A tryptophan sits on a helix of the target, a DUF6924 domain-containing protein from Rhodobacterales, amid a site that combines hydrophobic side chains with polar loops and exposed backbone. The binder is a 64-residue minibinder. All structures and binding outcomes here are computed predictions, not experimental measurements.

Target sequence: MDDETIKLIRTDYSDDTSWEALTEVATRENAIGFAGEFDLVEDPELDGMEPADLAERFPDDVILLIADDHAFSDQTWPILCYDTESDREFRVPAKDAWGVESNLGTGNMDFEEMLGMTDEDGVFMVPA

Starting binder: HERRLVEVLDPEPRLIEMSNGREVPFIPVIIEVDGREYPALLVELAPGEYRYFVVLHAKRFPIR

This is the structural model for those sequences.
């Protein structure tokens, strides 16, 4: 895996304030002092685009983080983590997205291991 | 992936809250993943079940 920052891609363009809030939470320090860093991607042409179609637009990225309509409809801002190679996914609240960057991006966990760390709702669990 | 424990920063276990609200024991460590060293938490998720969580961006790492 190249040493590239994981992309966080906006695919719902109905409310700029919600995007700004989600990205602020994803990048600020959480209660225990941990933060995430992401390549924030906005392009109105991506509005409503499905994960598999995003993978075609971003062919160099194995893992995509996606802020879609579901992410904006829930107060925890559950970001979609999508594996372009297996077409599998899980959700991670914006405040916990640091854990995906730190553990998937470094190779400390692979996607299968992260799926095993999800709760009954398919949401990834990390120290908070 | 090739992972190994490099160093224990503080051997005294402390409790940390997981995102699901559970408190579990942890110790702060340095691990190596594919030849690179990272700060991490070694967390006991259940009796005898341990997991490393790498932390890339921390202003306050829990080793005090």
């Amino acid at each position: 895996m190249d040493d590239e920052t994981i992309k966080l891609i906006r695919t719902d363009y109905s409310d700029d304030t919600s995007w700004e809030a989600l990205t602020e939470v994803a990048t600020r320090e959480n209660a225990i002092g941990f933060a995430g860093e992401f390549d924030l991607v906005e392009d109105p042409e991506l509005d409503g685009m499905e994960p598999a179609d995003l993978a075609e637009r971003f062919p160099d990225d194995v893992i995509l983080l996606i802020a879609d309509d579901h992410a904006f409809s829930d107060q925890t801002w559950p970001i979609l983590c999508y594996d372009t190679e297996s077409d599998r996914e899980f959700r991670v609240p914006a405040k916990d997205a640091w854990g995906v960057e730190s553990n998937l991006g470094t190779g400390n966990m692979d996607f299968e291991e992260m799926l095993g760390m999800t709760d009954e709702d398919g949401v990834f669990m990390v120290p908070a | 992936h090739e992972r190994r424990l490099v160093e224990v920063l503080d051997p005294e276990p402390r409790l940390i809250e997981m995102s699901n609200g559970r408190e579990v024991p942890f110790i702060p460590v340095i691990i190596e993943v594919d030849g690179r060293e990272y700060p991490a938490l070694l967390v006991e998720l259940a009796p005898g079940e341990y997991r490393y969580f790498v932390v890339l961006h921390a202003k306050r790492f829990p080793i005090r």

The tryptophan, target W98, meets binder V55 just beyond the binder's fifth strand, which runs past target S102, N103 and N108. Binder residues 16 to 20 follow the target's tail, M125 to A128. Each candidate makes replacements in the reference, the best binder so far, and is judged against it.

## Candidate 1

S19N/K59R is favored by the calculation and becomes the reference. Binder loop residue 19 keeps its hydrogen bonds to target V126, and the longer amide adds bonds to target D96 and the F124 backbone. Binder R59 takes over from R60 in a salt bridge with target E29, but loses a backbone bond to target G33. The richer network at N19 may explain the gain, though neither replacement is tested alone.

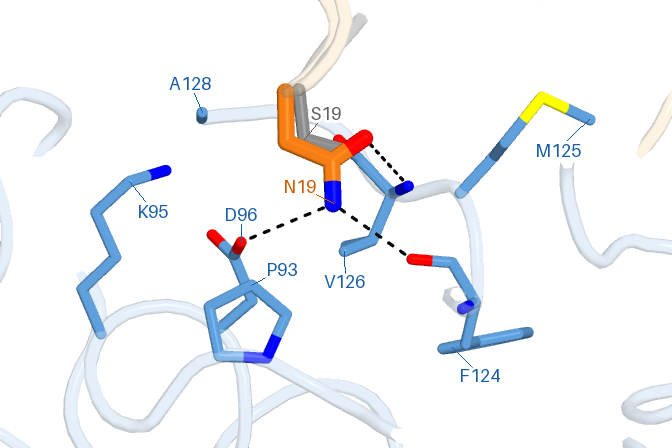
S19N near target D96, F124 and V126, with the old side chain gray, the new one orange and target residues blue. These views use one predicted model apiece and draw its polar contacts as dashes; the description keeps to bonds found in a majority of the models.

## Candidate 2

The calculation strongly disfavors Y52R/P62E. In the reference, binder Y52 bonds to target N108 through its backbone, and loop residue P62 rests against target F34. The variant cannot be placed reliably, so the cause is uncertain, though both replacements exchange a ring for a flexible, charged chain.

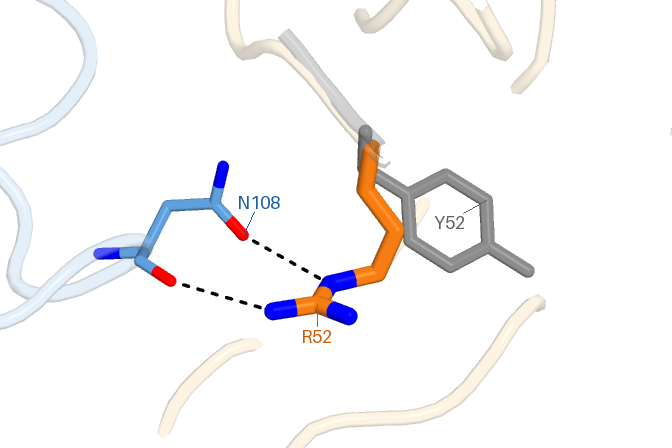
Y52R beside target N108.

## Candidate 3

H1N/N19D is disfavored. At the binder's terminus, N1 adds a hydrogen bond to the target G107 backbone. Binder D19 forms a salt bridge with target K95, but gives up the bonds to D96 and F124. Aspartate lacks asparagine's donor group and brings negative charge near target D96, which probably outweighs the new pairing.

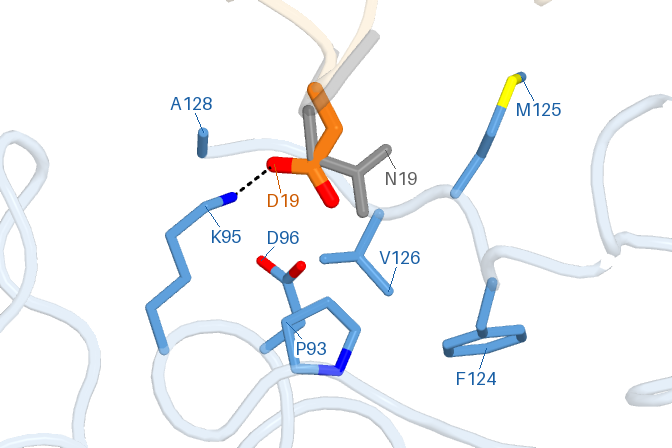
N19D among target K95, D96, F124 and V126.

## Candidate 4

With V54F/L56Q, the design is strongly disfavored. Binder V54 ordinarily ends the fifth strand with backbone bonds to target S102 and N103, while L56 lies against target S102 and T106. No dependable complex emerges. A phenyl ring may crowd this close approach, but the polar glutamine could also contribute.

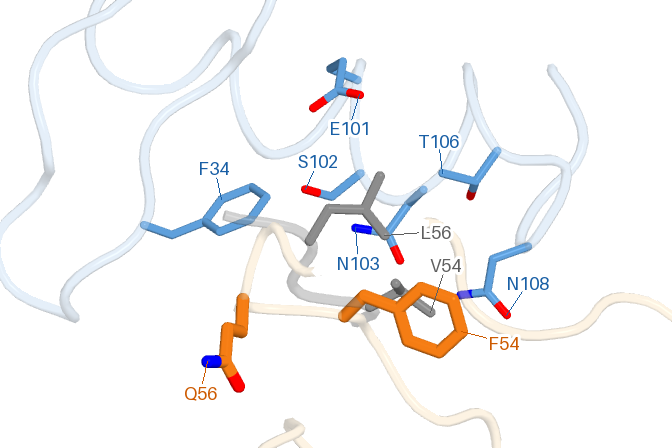
V54F/L56Q near target S102, N103, T106 and N108.

## Candidate 5

The calculation favors H1A/V33L, and both replacements carry forward. Binder A1 stays against target G107 and gains a backbone hydrogen bond to it. On the third strand, L33 keeps valine's contact with target N108 but loses G107. A smaller first residue may let the terminus settle against this loop.

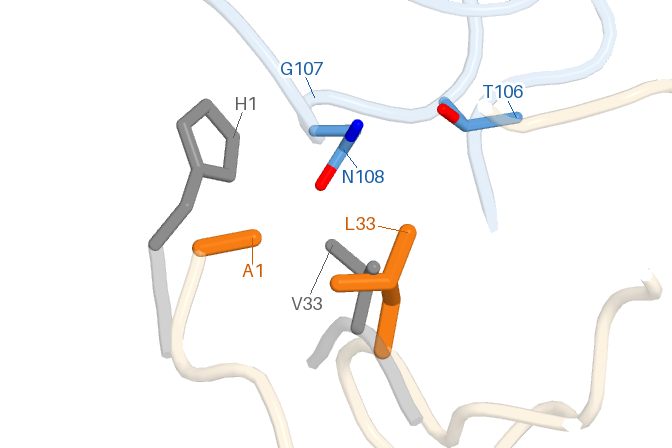
H1A/V33L beside target T106, G107 and N108.

## Candidate 6

V43A/L45W/V54K is heavily disfavored. Binder V43 and L45, on the fourth strand, only graze target P127 and M117 in the reference, whereas V54 is closely engaged. The variant has no trustworthy placement. A second setback with a larger residue at 54 suggests limited room, although the other replacements cloud that reading.

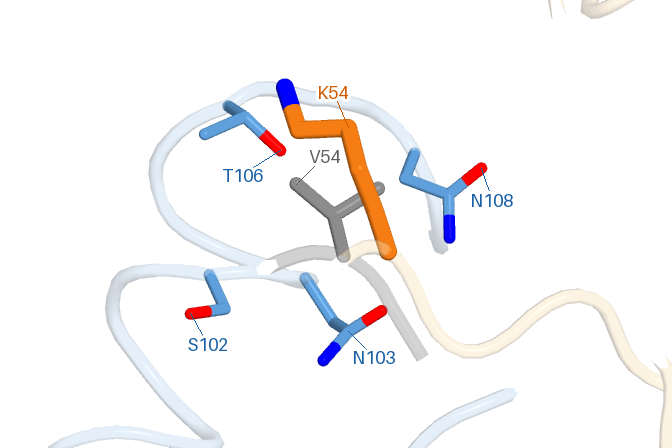
V54K near target S102, N103, T106 and N108.

## Candidate 7

N19D/R36E comes out strongly disfavored. Binder D19 again pairs with target K95 while facing the like charge of D96, and binder F53 loses contact with target V126. Position 36, on the fourth strand, has no steady partner before or after, so the contacts do not clearly explain why the penalty exceeds that of candidate 3.

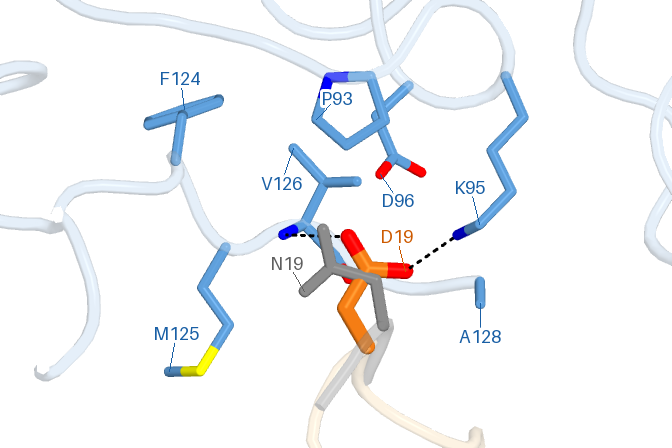
N19D with target K95, D96 and V126.

## Candidate 8

E12T/L56G/H57G is favored and gives the new reference. The two loop glycines shed contacts, including L56's with target T106 and H57's with target A35 to E37 and E101. Elsewhere, binder F53, L45 and N20 gain contact with target W98, M117 and M125, respectively. A more flexible loop may let the hydrophobic core seat better. Binder position 12 has no steady contact in either form.

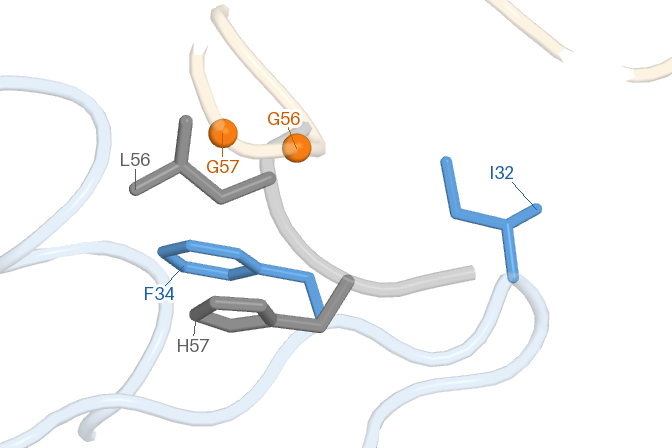
L56G/H57G near target I32 and F34, with the old binder laid onto the new pose.

## Candidate 9

For N20T/R51S, the calculation comes down strongly on the side of the reference. There, binder loop residue N20 touches target M125, and R51 on the fifth strand lies against target M117. Serine probably cannot match arginine's reach, and branched threonine may strain the loop, but the modelled complex of the disfavored variant is too uncertain to show either effect.

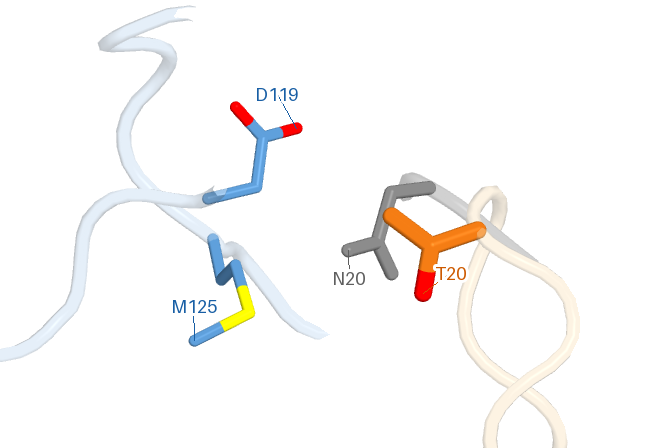
N20T near target D119 and M125, with the variant laid onto the earlier design's pose.

## Candidate 10

Y38E/L45F, a pair on the fourth strand, is disfavored. Binder E38 loses the tyrosine's contact with target T106, while F45 meets target M117 much as leucine does. The backbone bond from binder V54 to target S102 also disappears. Losing the aromatic cover over T106 is a plausible cost.

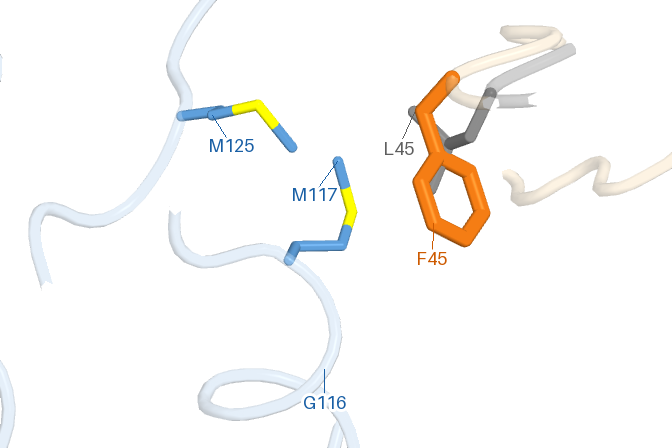
L45F beside target G116, M117 and M125.

## Candidate 11

L33E/G57P is disfavored by a wide margin. Binder L33 normally rests on target N108 and G57 brushes target F34, but the variant finds no convincing arrangement. Glutamate may put charge where nonpolar packing is preferred, and proline may forbid a loop shape that glycine allows.

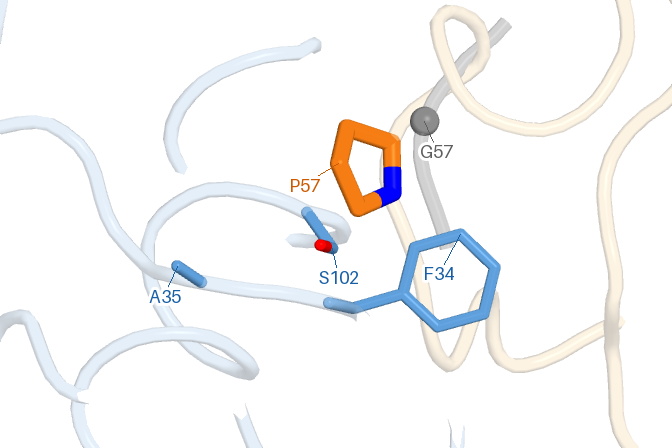
G57P near target F34, A35 and S102.

## Candidate 12

E2R/L33F is favored by the calculation, and the reference takes on both replacements. Where leucine reaches only target N108, binder F33 spans T106, G107 and N108. A flat ring suits the backbone left exposed by a glycine. Binder R2, like E2, has no steady target contact, so F33 is the likelier contributor, although a charge effect remains possible.

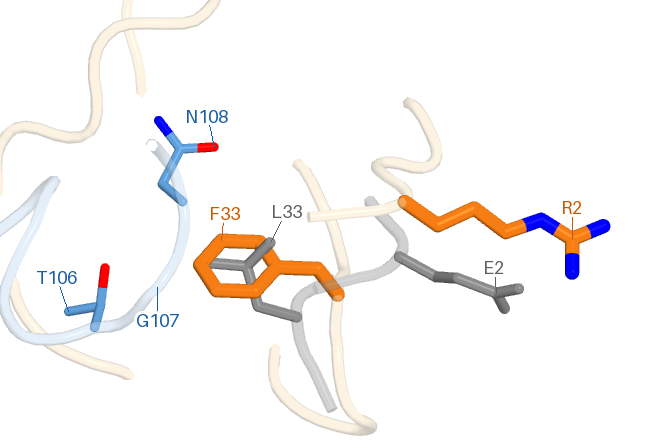
E2R/L33F with target T106, G107 and N108.

## Candidate 13

M18I/R51F is strongly disfavored. On the second strand, binder M18 lies along target M125, V126 and P127, whereas I18 reaches only P127, and neighboring N19 loses its bond to target D96. Binder F51 still meets target M117, but R3 loses its salt bridge to target E113. Branching near the backbone at 18 may disturb the fit along the tail.

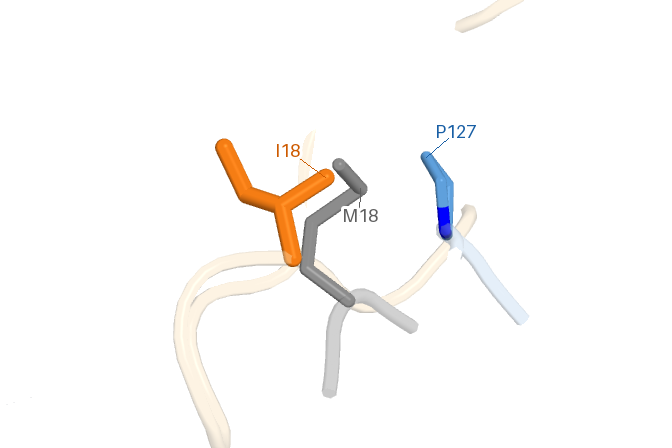
M18I beside target P127, with the old binder laid onto the new pose.

## Candidate 14

R3Q/M18L/N19S gives a design that the calculation disfavors. Binder Q3, in the opening loop, keeps the hydrogen bonds to target N108 but, being neutral, loses the E113 salt bridge. L18 gives up target V126, and S19 no longer bonds to target D96 or F124. Each replacement removes something, so the cost cannot be assigned to one.

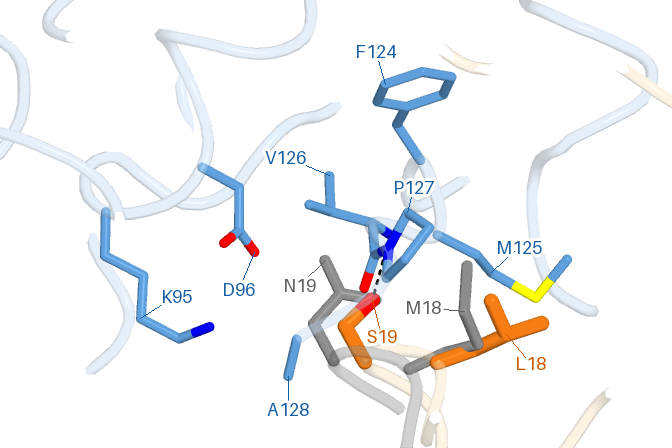
M18L/N19S near target D96 and F124 to A128.

## Candidate 15

I16L/Y52Q is disfavored. Binder L16 on the second strand still touches target P127, and Q52 keeps the backbone bond to target N108. The contacts offer no explanation. Isoleucine and tyrosine both suit strands, so they may support the binder's own fold.

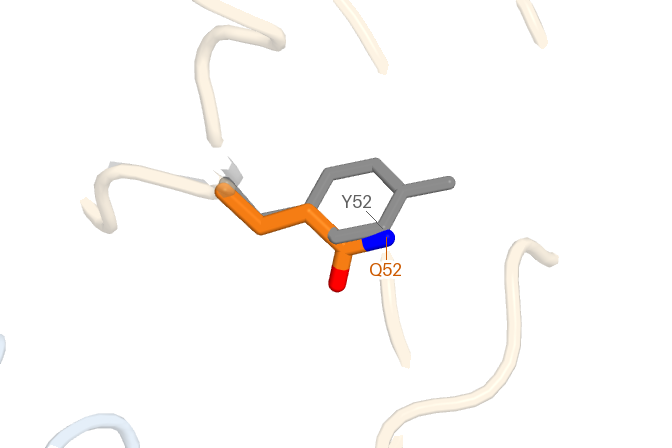
Y52Q, with no target residue near enough to draw.

## Candidate 16

F33V/G56R/F61L proves strongly disfavored. Binder V33 loses target T106, and loop position 61 remains without a steady partner. R56 gains a salt bridge to target E101 and a backbone bond to S102, yet the contacts with target W98, M117 and M125 acquired in candidate 8 vanish. Tethering this loop may unseat the core.

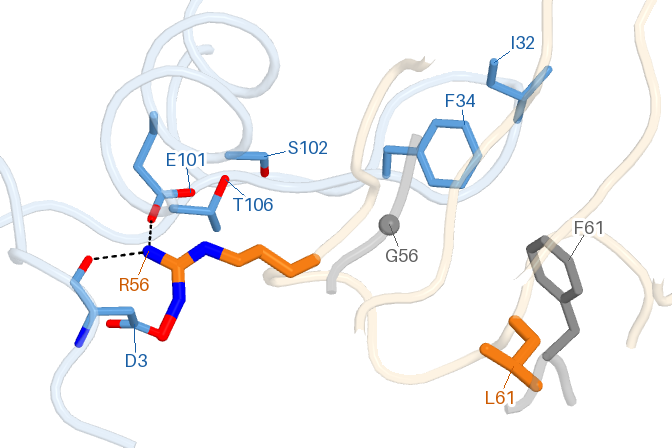
G56R/F61L near target F34, E101, S102 and T106.

## Candidate 17

With M18L/G56R, the binder is heavily disfavored by the calculation. Binder L18 keeps all three of methionine's partners this time, and R56 again pairs with target E101. However, binder V54 and V55 lose backbone bonds to target S102 and N30, respectively. Two large setbacks sharing R56 suggest that its salt bridge does not repay the rearrangement.

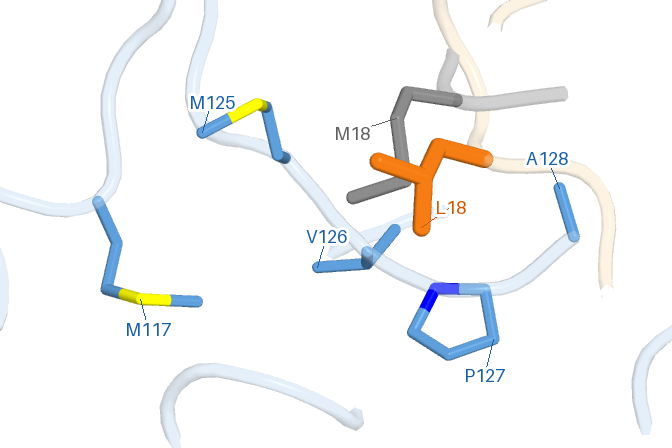
M18L among target M117, M125, V126 and P127.

## What the target wants

The best design is candidate 12, which carries H1A/E2R/E12T/S19N/V33F/L56G/H57G/K59R. The calculation strongly favors it over the start, and its interface is predicted with confidence.

Final binder: ARRRLVEVLDPTPRLIEMNNGREVPFIPVIIEFDGREYPALLVELAPGEYRYFVVGGARRFPIR

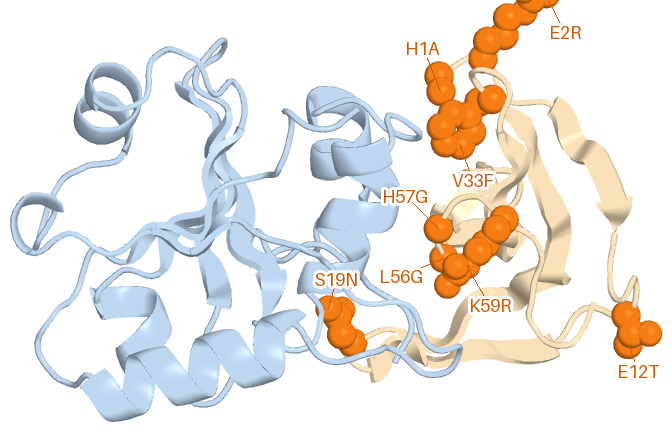
The final complex, with the target pale blue, the binder pale orange and side chains that differ from the start as orange spheres.

The predictions favor a hydrophobic center held by backbone hydrogen bonds. Binder F53 sits among target W98, M117, F124, V126 and P127, with V55 also against W98, while the backbones of Y52 and compact V54 engage target N108, S102 and N103. Along the target's tail, the preferred residues are unbranched methionine at binder position 18 and asparagine at 19, a donor for target D96. Around target T106 to N108, they are aromatic rings at 33 and 38 and an arginine at 3 that also reaches target E113. Glycines suit 56 and 57.

Because replacements always come in groups, preferences at single positions remain inferences. Within that limit, the predictions favor avoiding negative charge at binder positions 19, 33 and 38, branching at 18, loss of tyrosine at 52, larger side chains at 54, and arginine at 56 or proline at 57.